# Side-chain substitutions in a minibinder designed against ferredoxin

Target, ferredoxin: MTSTTSRRTARAASRIPSRTTPGTPPDPFPDGASPQELFRFLEDRFTCAQACTECARACALRASFAGPDGPEGQELVRRKGIMCAEVCDATCRVLSEQARQDEETLRIQLEWCRTVCLECAHVFDDHPGAENSAKACRECAQACADFMATLV

Starting binder: SDWRELFRKLKRAFKRAVRSGDDDEDVAEFLRAMLEFADSFEDEDLRERFVETILKQFEFEREQARAQ

Backbone model:
């Protein structure tokens, strides 16, 4: 789809050809695309968004136990849990199609989320009682990797 | 060939129904659009899996919208 008419308005170029129907613009789906391919892409995307939400919930909950009144060794758990929760929340919003993203930008977000989740899981491994939160982080990291694999 | 237009319709109906919450008319439109798109699959197992996947995501996004 070539757009020679910059950001200027719908203007003069529009009057030339369409005398029959000002219909719905044609959709530029690739010729090889199929509903099955769309469905597989949606499955992996939705799985990733759900894993991000669960991870964010688990990390935020775990960080709340490490609040200001917690044991002295808990500050790292609190900081990493909050950061992981915020990154996972942002990733979930991107995956929920709040705005269309190009693949490069989406891959960067997913890589960042995966990295933060794995780092947070390592921090949680050293803390008794954080096993479920570490698992959620690893599942989220895996879901990010799985979805990234569908982006070719 | 028409599945692309059906998907665009489903996407609009999905987002409207998530936003409106308890509006029975919006939910009915969403369900109708979902089943209409599902007819694009010849495989009955794929159709059923698609419907379950979309309904699960619909409920997930409704919960997210309520939490905000």

All structures and binding outcomes described here come from computation, not from experiment.

## Step 1: K56L

K56L greatly reduces predicted binding, and the starting binder remains the working design. Its Lys56, in helix 3, only grazes target Gln50, yet with leucine there the model cannot place the binder reliably. So marginal a contact does not explain the loss, although an exposed position may suit a charged side chain better than a hydrophobic one.

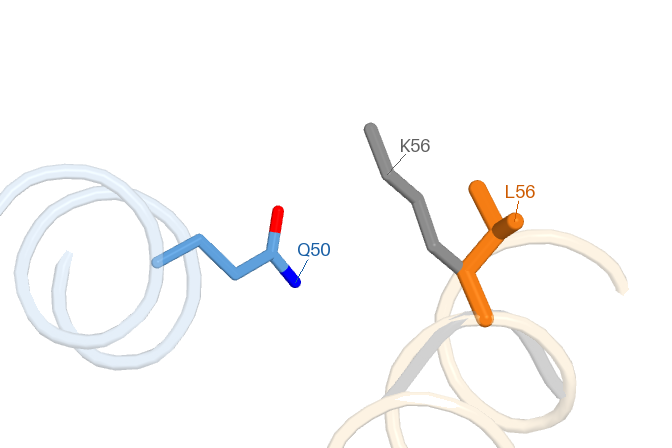
K56L near target Gln50, overlaid on the earlier pose, with the old side chain gray, the new one orange and target residues blue. Dashes in these pictures mark polar contacts in a single prediction; some don't hold up in repeat predictions, and the text doesn't count them.

## Step 2: T53F+Q64L

With T53F+Q64L, predicted binding is stronger, and this variant becomes the working design. Both substitutions lie in helix 3. Binder Thr53 rests against target Phe39 and Phe46; phenylalanine keeps these partners and also reaches Leu42 and Glu43. Binder Gln64 only brushes target Thr53 and Cys92, whereas leucine packs against Cys92 and Arg93. Binder Phe60 gains contact with target Phe46, while binder Gln57 loses its hydrogen bond to target Gln50. Burying more nonpolar surface plausibly accounts for the gain, but neither substitution can be credited alone.

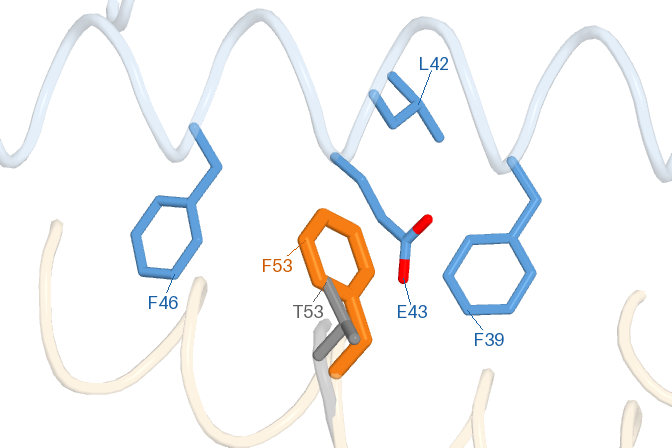
T53F with target Phe39, Leu42, Glu43 and Phe46.

## Step 3: F53L+Q68E

F53L+Q68E leaves predicted binding essentially unchanged and is not carried forward. Leucine at binder position 53 meets the same target residues as phenylalanine, suggesting that a sizeable aliphatic group can also fill this site. At the C-terminus, Gln68 lies against target Arg93, but glutamate scarcely reaches it despite the complementary charge. Binder Gln57 recovers its hydrogen bond to target Gln50, while binder Leu46 and Phe60 lose contact with target Gln36 and Phe46, respectively. These effects may offset one another.

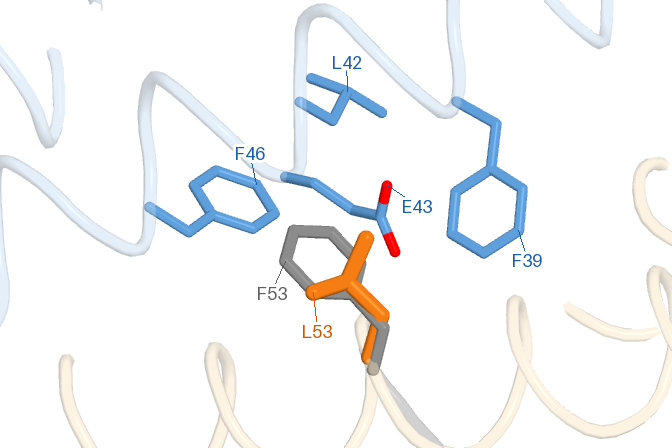
F53L with target Phe39, Leu42, Glu43 and Phe46, the old binder overlaid on the new pose.

## Step 4: E61Q

E61Q weakens predicted binding, so Glu61 stays. This helix 3 residue packs against target Ser96, and glutamine keeps the contact while adding a hydrogen bond. However, binder Phe60 separates from target Phe46, and binder Leu64 from target Arg93. The new bond apparently fails to compensate for looser packing along the helix.

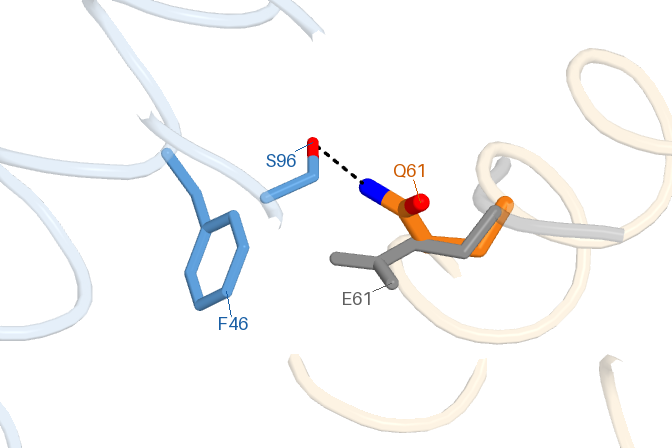
E61Q with target Phe46 and Ser96.

## Step 5: F50R

After F50R, the binder is far less likely to bind, by the model, and the substitution is dropped. Binder Phe50, in helix 3, sits against target Phe39; with arginine, no dependable arrangement of the complex emerges. A flexible, charged side chain is probably a poor replacement for a ring in this hydrophobic patch.

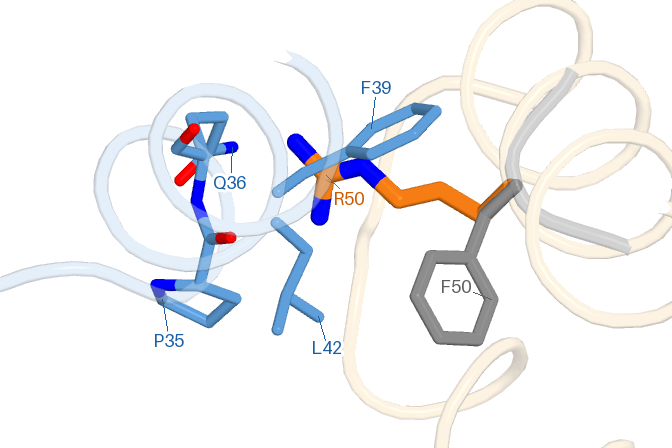
F50R overlaid on the earlier pose, with target Pro35, Gln36, Phe39 and Leu42.

## Step 6: R4T+F53K

Predicted binding falls sharply with R4T+F53K, and neither substitution is kept. In the working design, helix 1 Arg4 forms a salt bridge with target Asp27 and a hydrogen bond to the backbone of target Ala33, while binder Phe53 covers the patch around target Phe39 and Phe46. The variant has no well-defined pose. Threonine lacks arginine's reach and charge, and lysine brings a charge to a largely nonpolar site; either or both could be responsible.

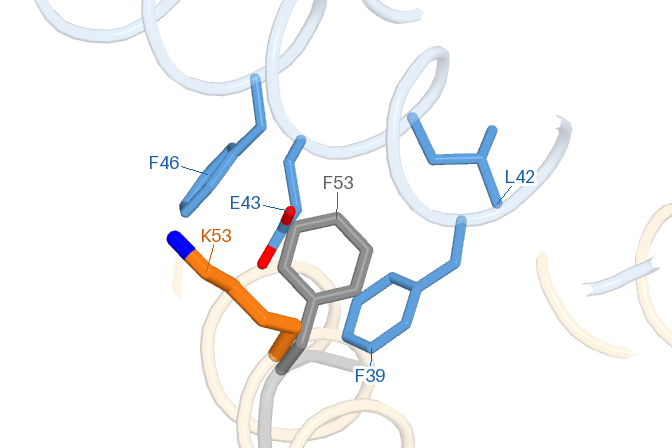
F53K overlaid on the earlier pose, with target Phe39, Leu42, Glu43 and Phe46.

## Step 7: F41H

F41H makes predicted binding much weaker and is discarded. From the loop between helices 2 and 3, binder Phe41 contacts target Pro35, Gln36 and Phe39. With histidine, the binder's placement becomes uncertain. The smaller, more polar ring suggests why: this site seems to need hydrophobic bulk as well as aromatic character.

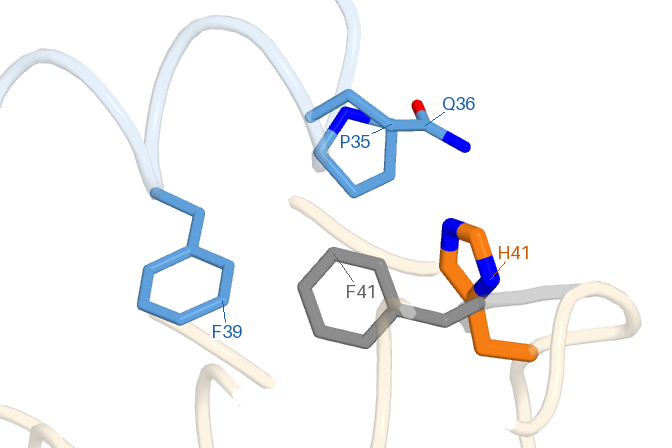
F41H overlaid on the earlier pose, with target Pro35, Gln36 and Phe39.

## Step 8: E42D

Predicted binding is improved by E42D, which joins the working design. Neither glutamate nor aspartate at this binder loop position makes a lasting contact with the target. The pose shifts nonetheless: binder Trp3 gains target Phe29, and binder Glu61 and Leu64 form backbone hydrogen bonds with target Gln98 and Arg93, respectively. The effect appears indirect, perhaps because the shorter side chain favors a loop shape that seats the helices better.

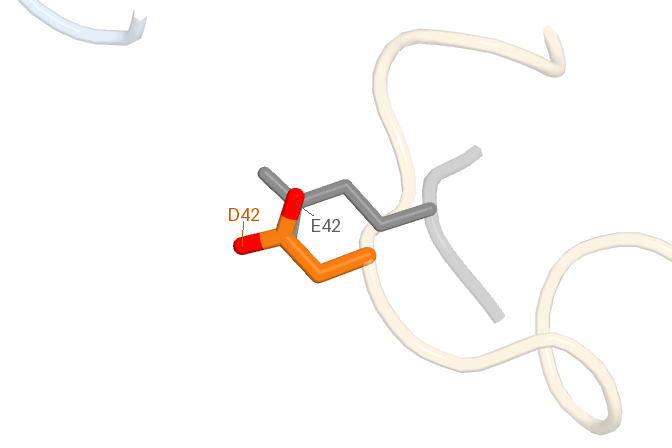
E42D, with no target residue close enough to be drawn.

## Step 9: E61Q

On the updated working design, E61Q reduces predicted binding markedly and is again set aside. Binder Glu61 now packs against target Ser96 and has a backbone hydrogen bond with target Gln98; glutamine trades these for a hydrogen bond to Ser96. In helix 1, Trp3 and Arg4 lose target Phe29, and Lys15 moves from target Glu97 to Gln98. In both backgrounds, removing the charge coincides with lost packing elsewhere, so glutamate may help maintain the binder's orientation.

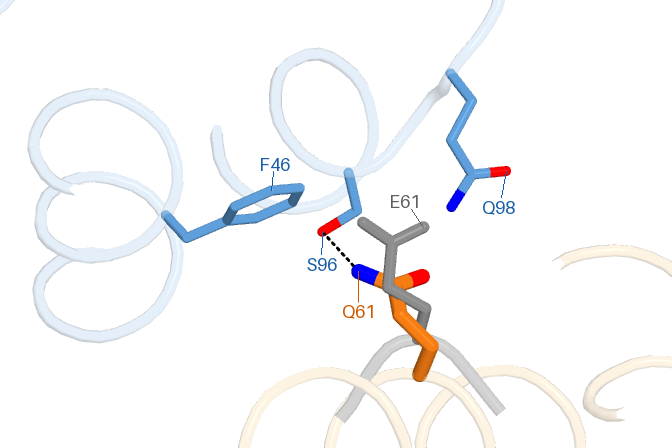
E61Q with target Phe46, Ser96 and Gln98.

## Step 10: L46A

L46A causes a large drop in predicted binding, and leucine is retained. Binder Leu46, early in helix 3, lies against target Gln36. The alanine variant cannot be positioned with confidence. Trimming the side chain to a methyl group probably leaves a gap at the interface and may also loosen the binder's own packing.

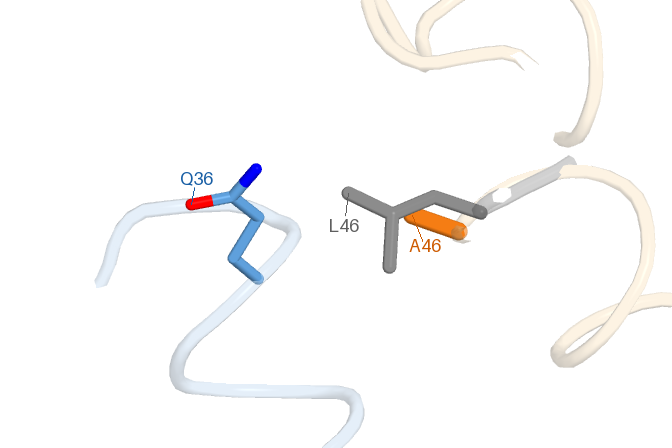
L46A overlaid on the earlier pose, with target Gln36.

## Step 11: F7Y

F7Y strengthens predicted binding and is adopted into the working design. Like phenylalanine, tyrosine at this helix 1 position packs against target Phe29, Leu38 and Leu42, but its hydroxyl adds a hydrogen bond to target Glu97. Gaining a polar partner while preserving the ring contacts plausibly helps. Binder Lys15 also gains target Gln98, though it approaches the similarly charged target Arg100, and binder Glu61 loses its backbone hydrogen bond with Gln98.

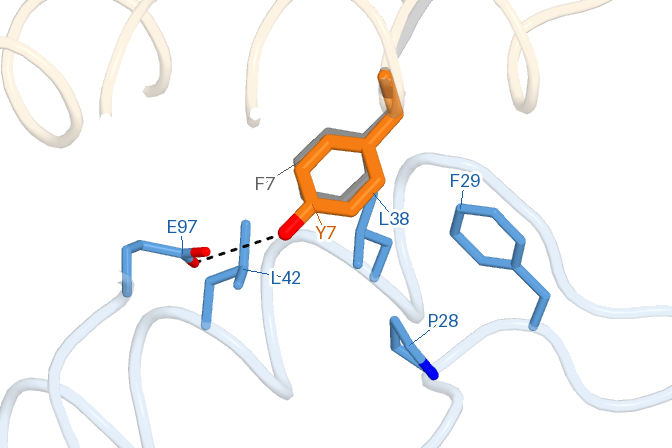
F7Y with target Pro28, Phe29, Leu38, Leu42 and Glu97.

## Step 12: K11R+D42E

The pair K11R+D42E gives weaker predicted binding, leaving the working design as it was. Helix 1 Lys11 lies against target Glu97, whereas arginine instead forms a salt bridge with target Asp27. Binder Tyr7 loses its hydrogen bond to Glu97, and binder Phe14 and Lys15 lose their packing there. Binder position 42 still makes no persistent target contact. Disengagement from Glu97 may be costly, but the pair also reverses the favorable substitution of step 8, so arginine cannot be blamed alone.

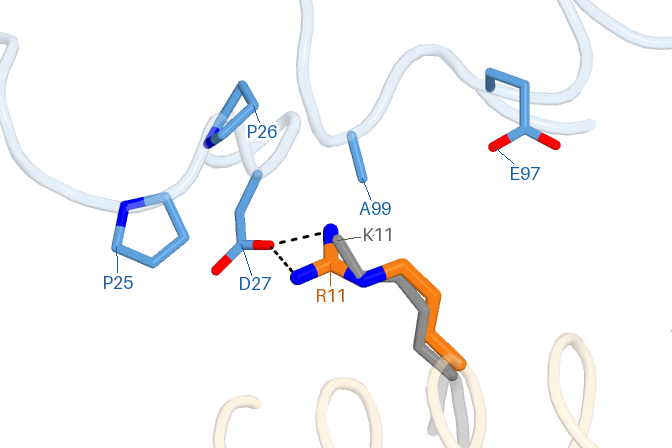
K11R with nearby target residues, including Asp27 and Glu97.

## Step 13: Q57I

With Q57I, the binder is less likely to bind, by the model, and glutamine is kept. Both side chains pack against target Phe46 from helix 3, so the added hydrophobicity brings no new partner. Binder Glu61 gains a hydrogen bond to target Ser96, while binder Tyr7 loses contact with target Leu42. The branched isoleucine may slightly disturb how the helices sit.

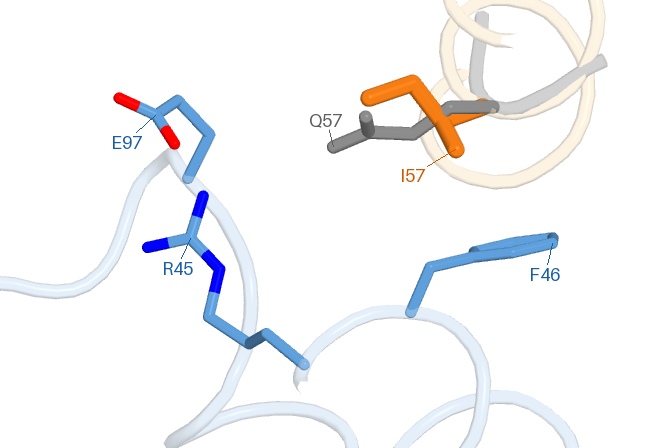
Q57I with target Arg45, Phe46 and Glu97.

## Step 14: R49M+F50W

R49M+F50W reduces predicted binding substantially and is not retained. Binder Arg49 and Phe50, neighbors in helix 3, both lean on target Phe39, and the variant yields no reliable pose. Tryptophan may be too bulky for the space, or methionine may remove a useful charge near the acidic target Glu43. The two effects cannot be separated.

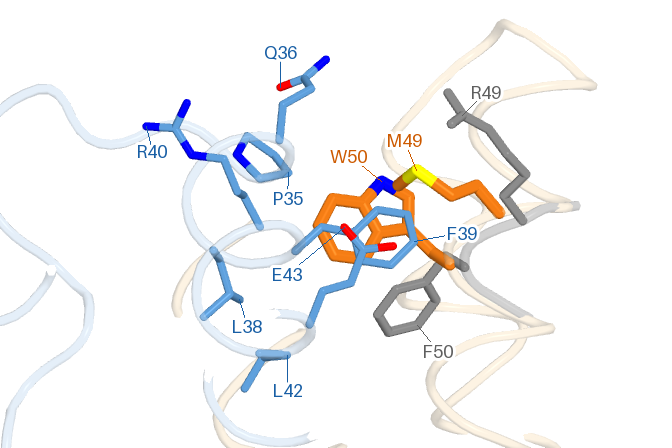
R49M+F50W overlaid on the earlier pose, with nearby target residues including Phe39, Leu42 and Glu43.

## Step 15: V18R+F37L

Predicted binding is far weaker with V18R+F37L, and both original residues stay. Helix 1 Val18 packs against target Gln98; arginine instead hydrogen-bonds to the backbone of target Ser96. Helix 2 Phe37 packs against target Leu38, which the smaller leucine hardly reaches. Binder Tyr7, Lys11 and Phe14 all lose their contacts with target Glu97. The pair seems to loosen the hold on both Leu38 and the Glu97 loop, though each substitution's share is unknown.

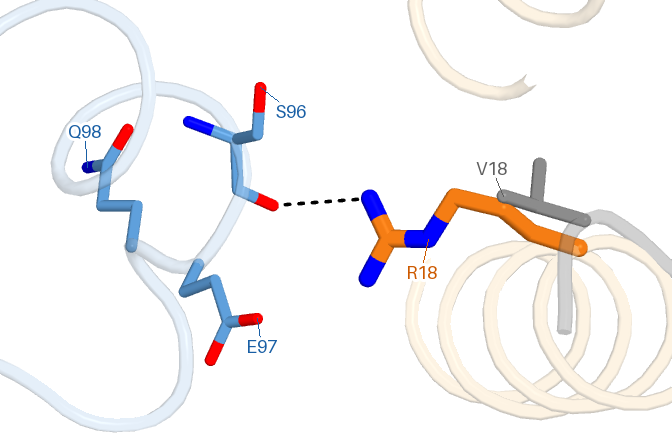
V18R with target Ser96, Glu97 and Gln98.

## Step 16: W3L

W3L lowers predicted binding by a wide margin and is dropped. Near the start of helix 1, Trp3 spans target Phe29, Ala33, Ser34, Pro35 and Leu38; leucine reaches only Phe29 and Pro35. Binder Tyr7 loses target Phe29 and its hydrogen bond to target Glu97, and binder Lys15 loses target Gln98. Binder Arg4 gains a salt bridge with target Asp31 and a hydrogen bond to the Phe29 backbone, but these apparently cannot replace the broad indole surface.

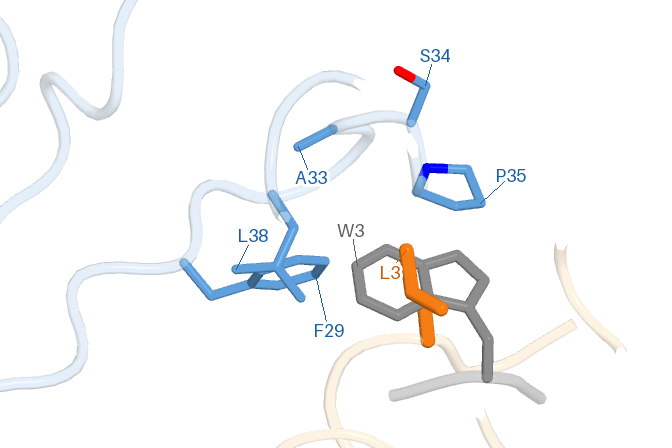
W3L with target Phe29, Ala33, Ser34, Pro35 and Leu38.

## Step 17: L64T

Under L64T, predicted binding is greatly reduced, so leucine remains. Binder Leu64 packs against target Cys92 and Arg93 and has a backbone hydrogen bond with Arg93. Threonine holds no stable contact, and binder Glu61 also comes away from target Glu97. Shorter, more polar and less favorable in helices, threonine probably fails to secure this end of helix 3.

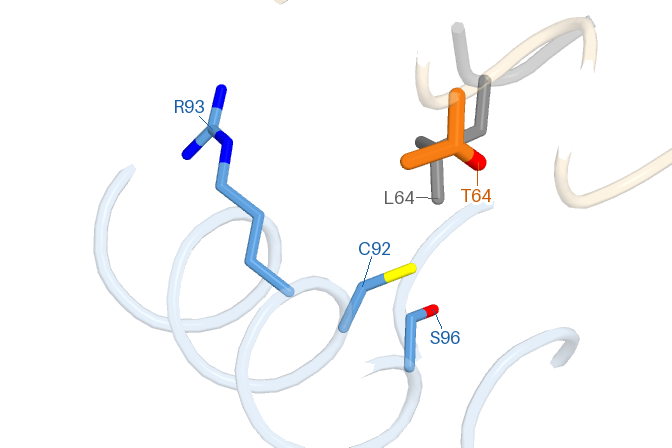
L64T with target Cys92, Arg93 and Ser96.

## Step 18: Q68M

Q68M has little effect on predicted binding, and the working design keeps glutamine. Either side chain rests against target Arg93 from the binder's C-terminus, suggesting a permissive position. Binder Tyr7 loses its hydrogen bond to target Glu97 without an evident penalty, so that bond may not fully explain the gain in step 11.

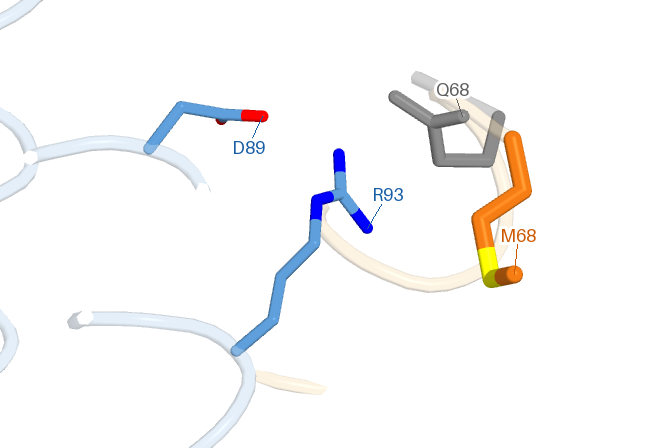
Q68M with target Asp89 and Arg93.

## Final design and target preferences

The best design overall is the one from step 11, carrying F7Y+E42D+T53F+Q64L. Its predicted binding is much stronger than that of the starting binder, and its interface is modelled with confidence.

Final binder: SDWRELYRKLKRAFKRAVRSGDDDEDVAEFLRAMLEFADSFDDEDLRERFVEFILKQFEFERELARAQ

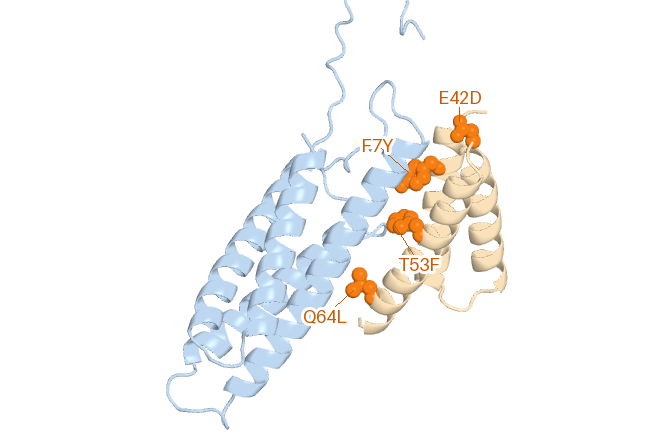
The final complex, with the target pale blue, the binder pale orange and side chains that differ from the start shown as orange spheres.

The predictions favor broad hydrophobic coverage of the target surface formed by Phe29, Pro35, Leu38, Phe39, Leu42 and Phe46. On the binder, this means a large ring at position 3, tyrosine at 7, phenylalanine at 41 and 50, leucine at 46 and a bulky nonpolar residue at 53. Binder Phe37 and Phe60 extend this coverage, although neither is varied alone. Leucine at binder position 64 suits target Cys92 and Arg93, while helix 1 lies along target Glu97 and Gln98.

Among the binder's polar positions, the predictions prefer lysine at 56, glutamine at 57, glutamate at 61 and aspartate in the loop at 42; position 68 appears tolerant. They disfavor shrinking the hydrophobic anchors, placing charged or more polar groups against target Phe39, and substituting hydrophobic residues at binder positions 56 and 57. A new hydrogen bond or salt bridge generally does not improve predicted binding when it costs existing packing.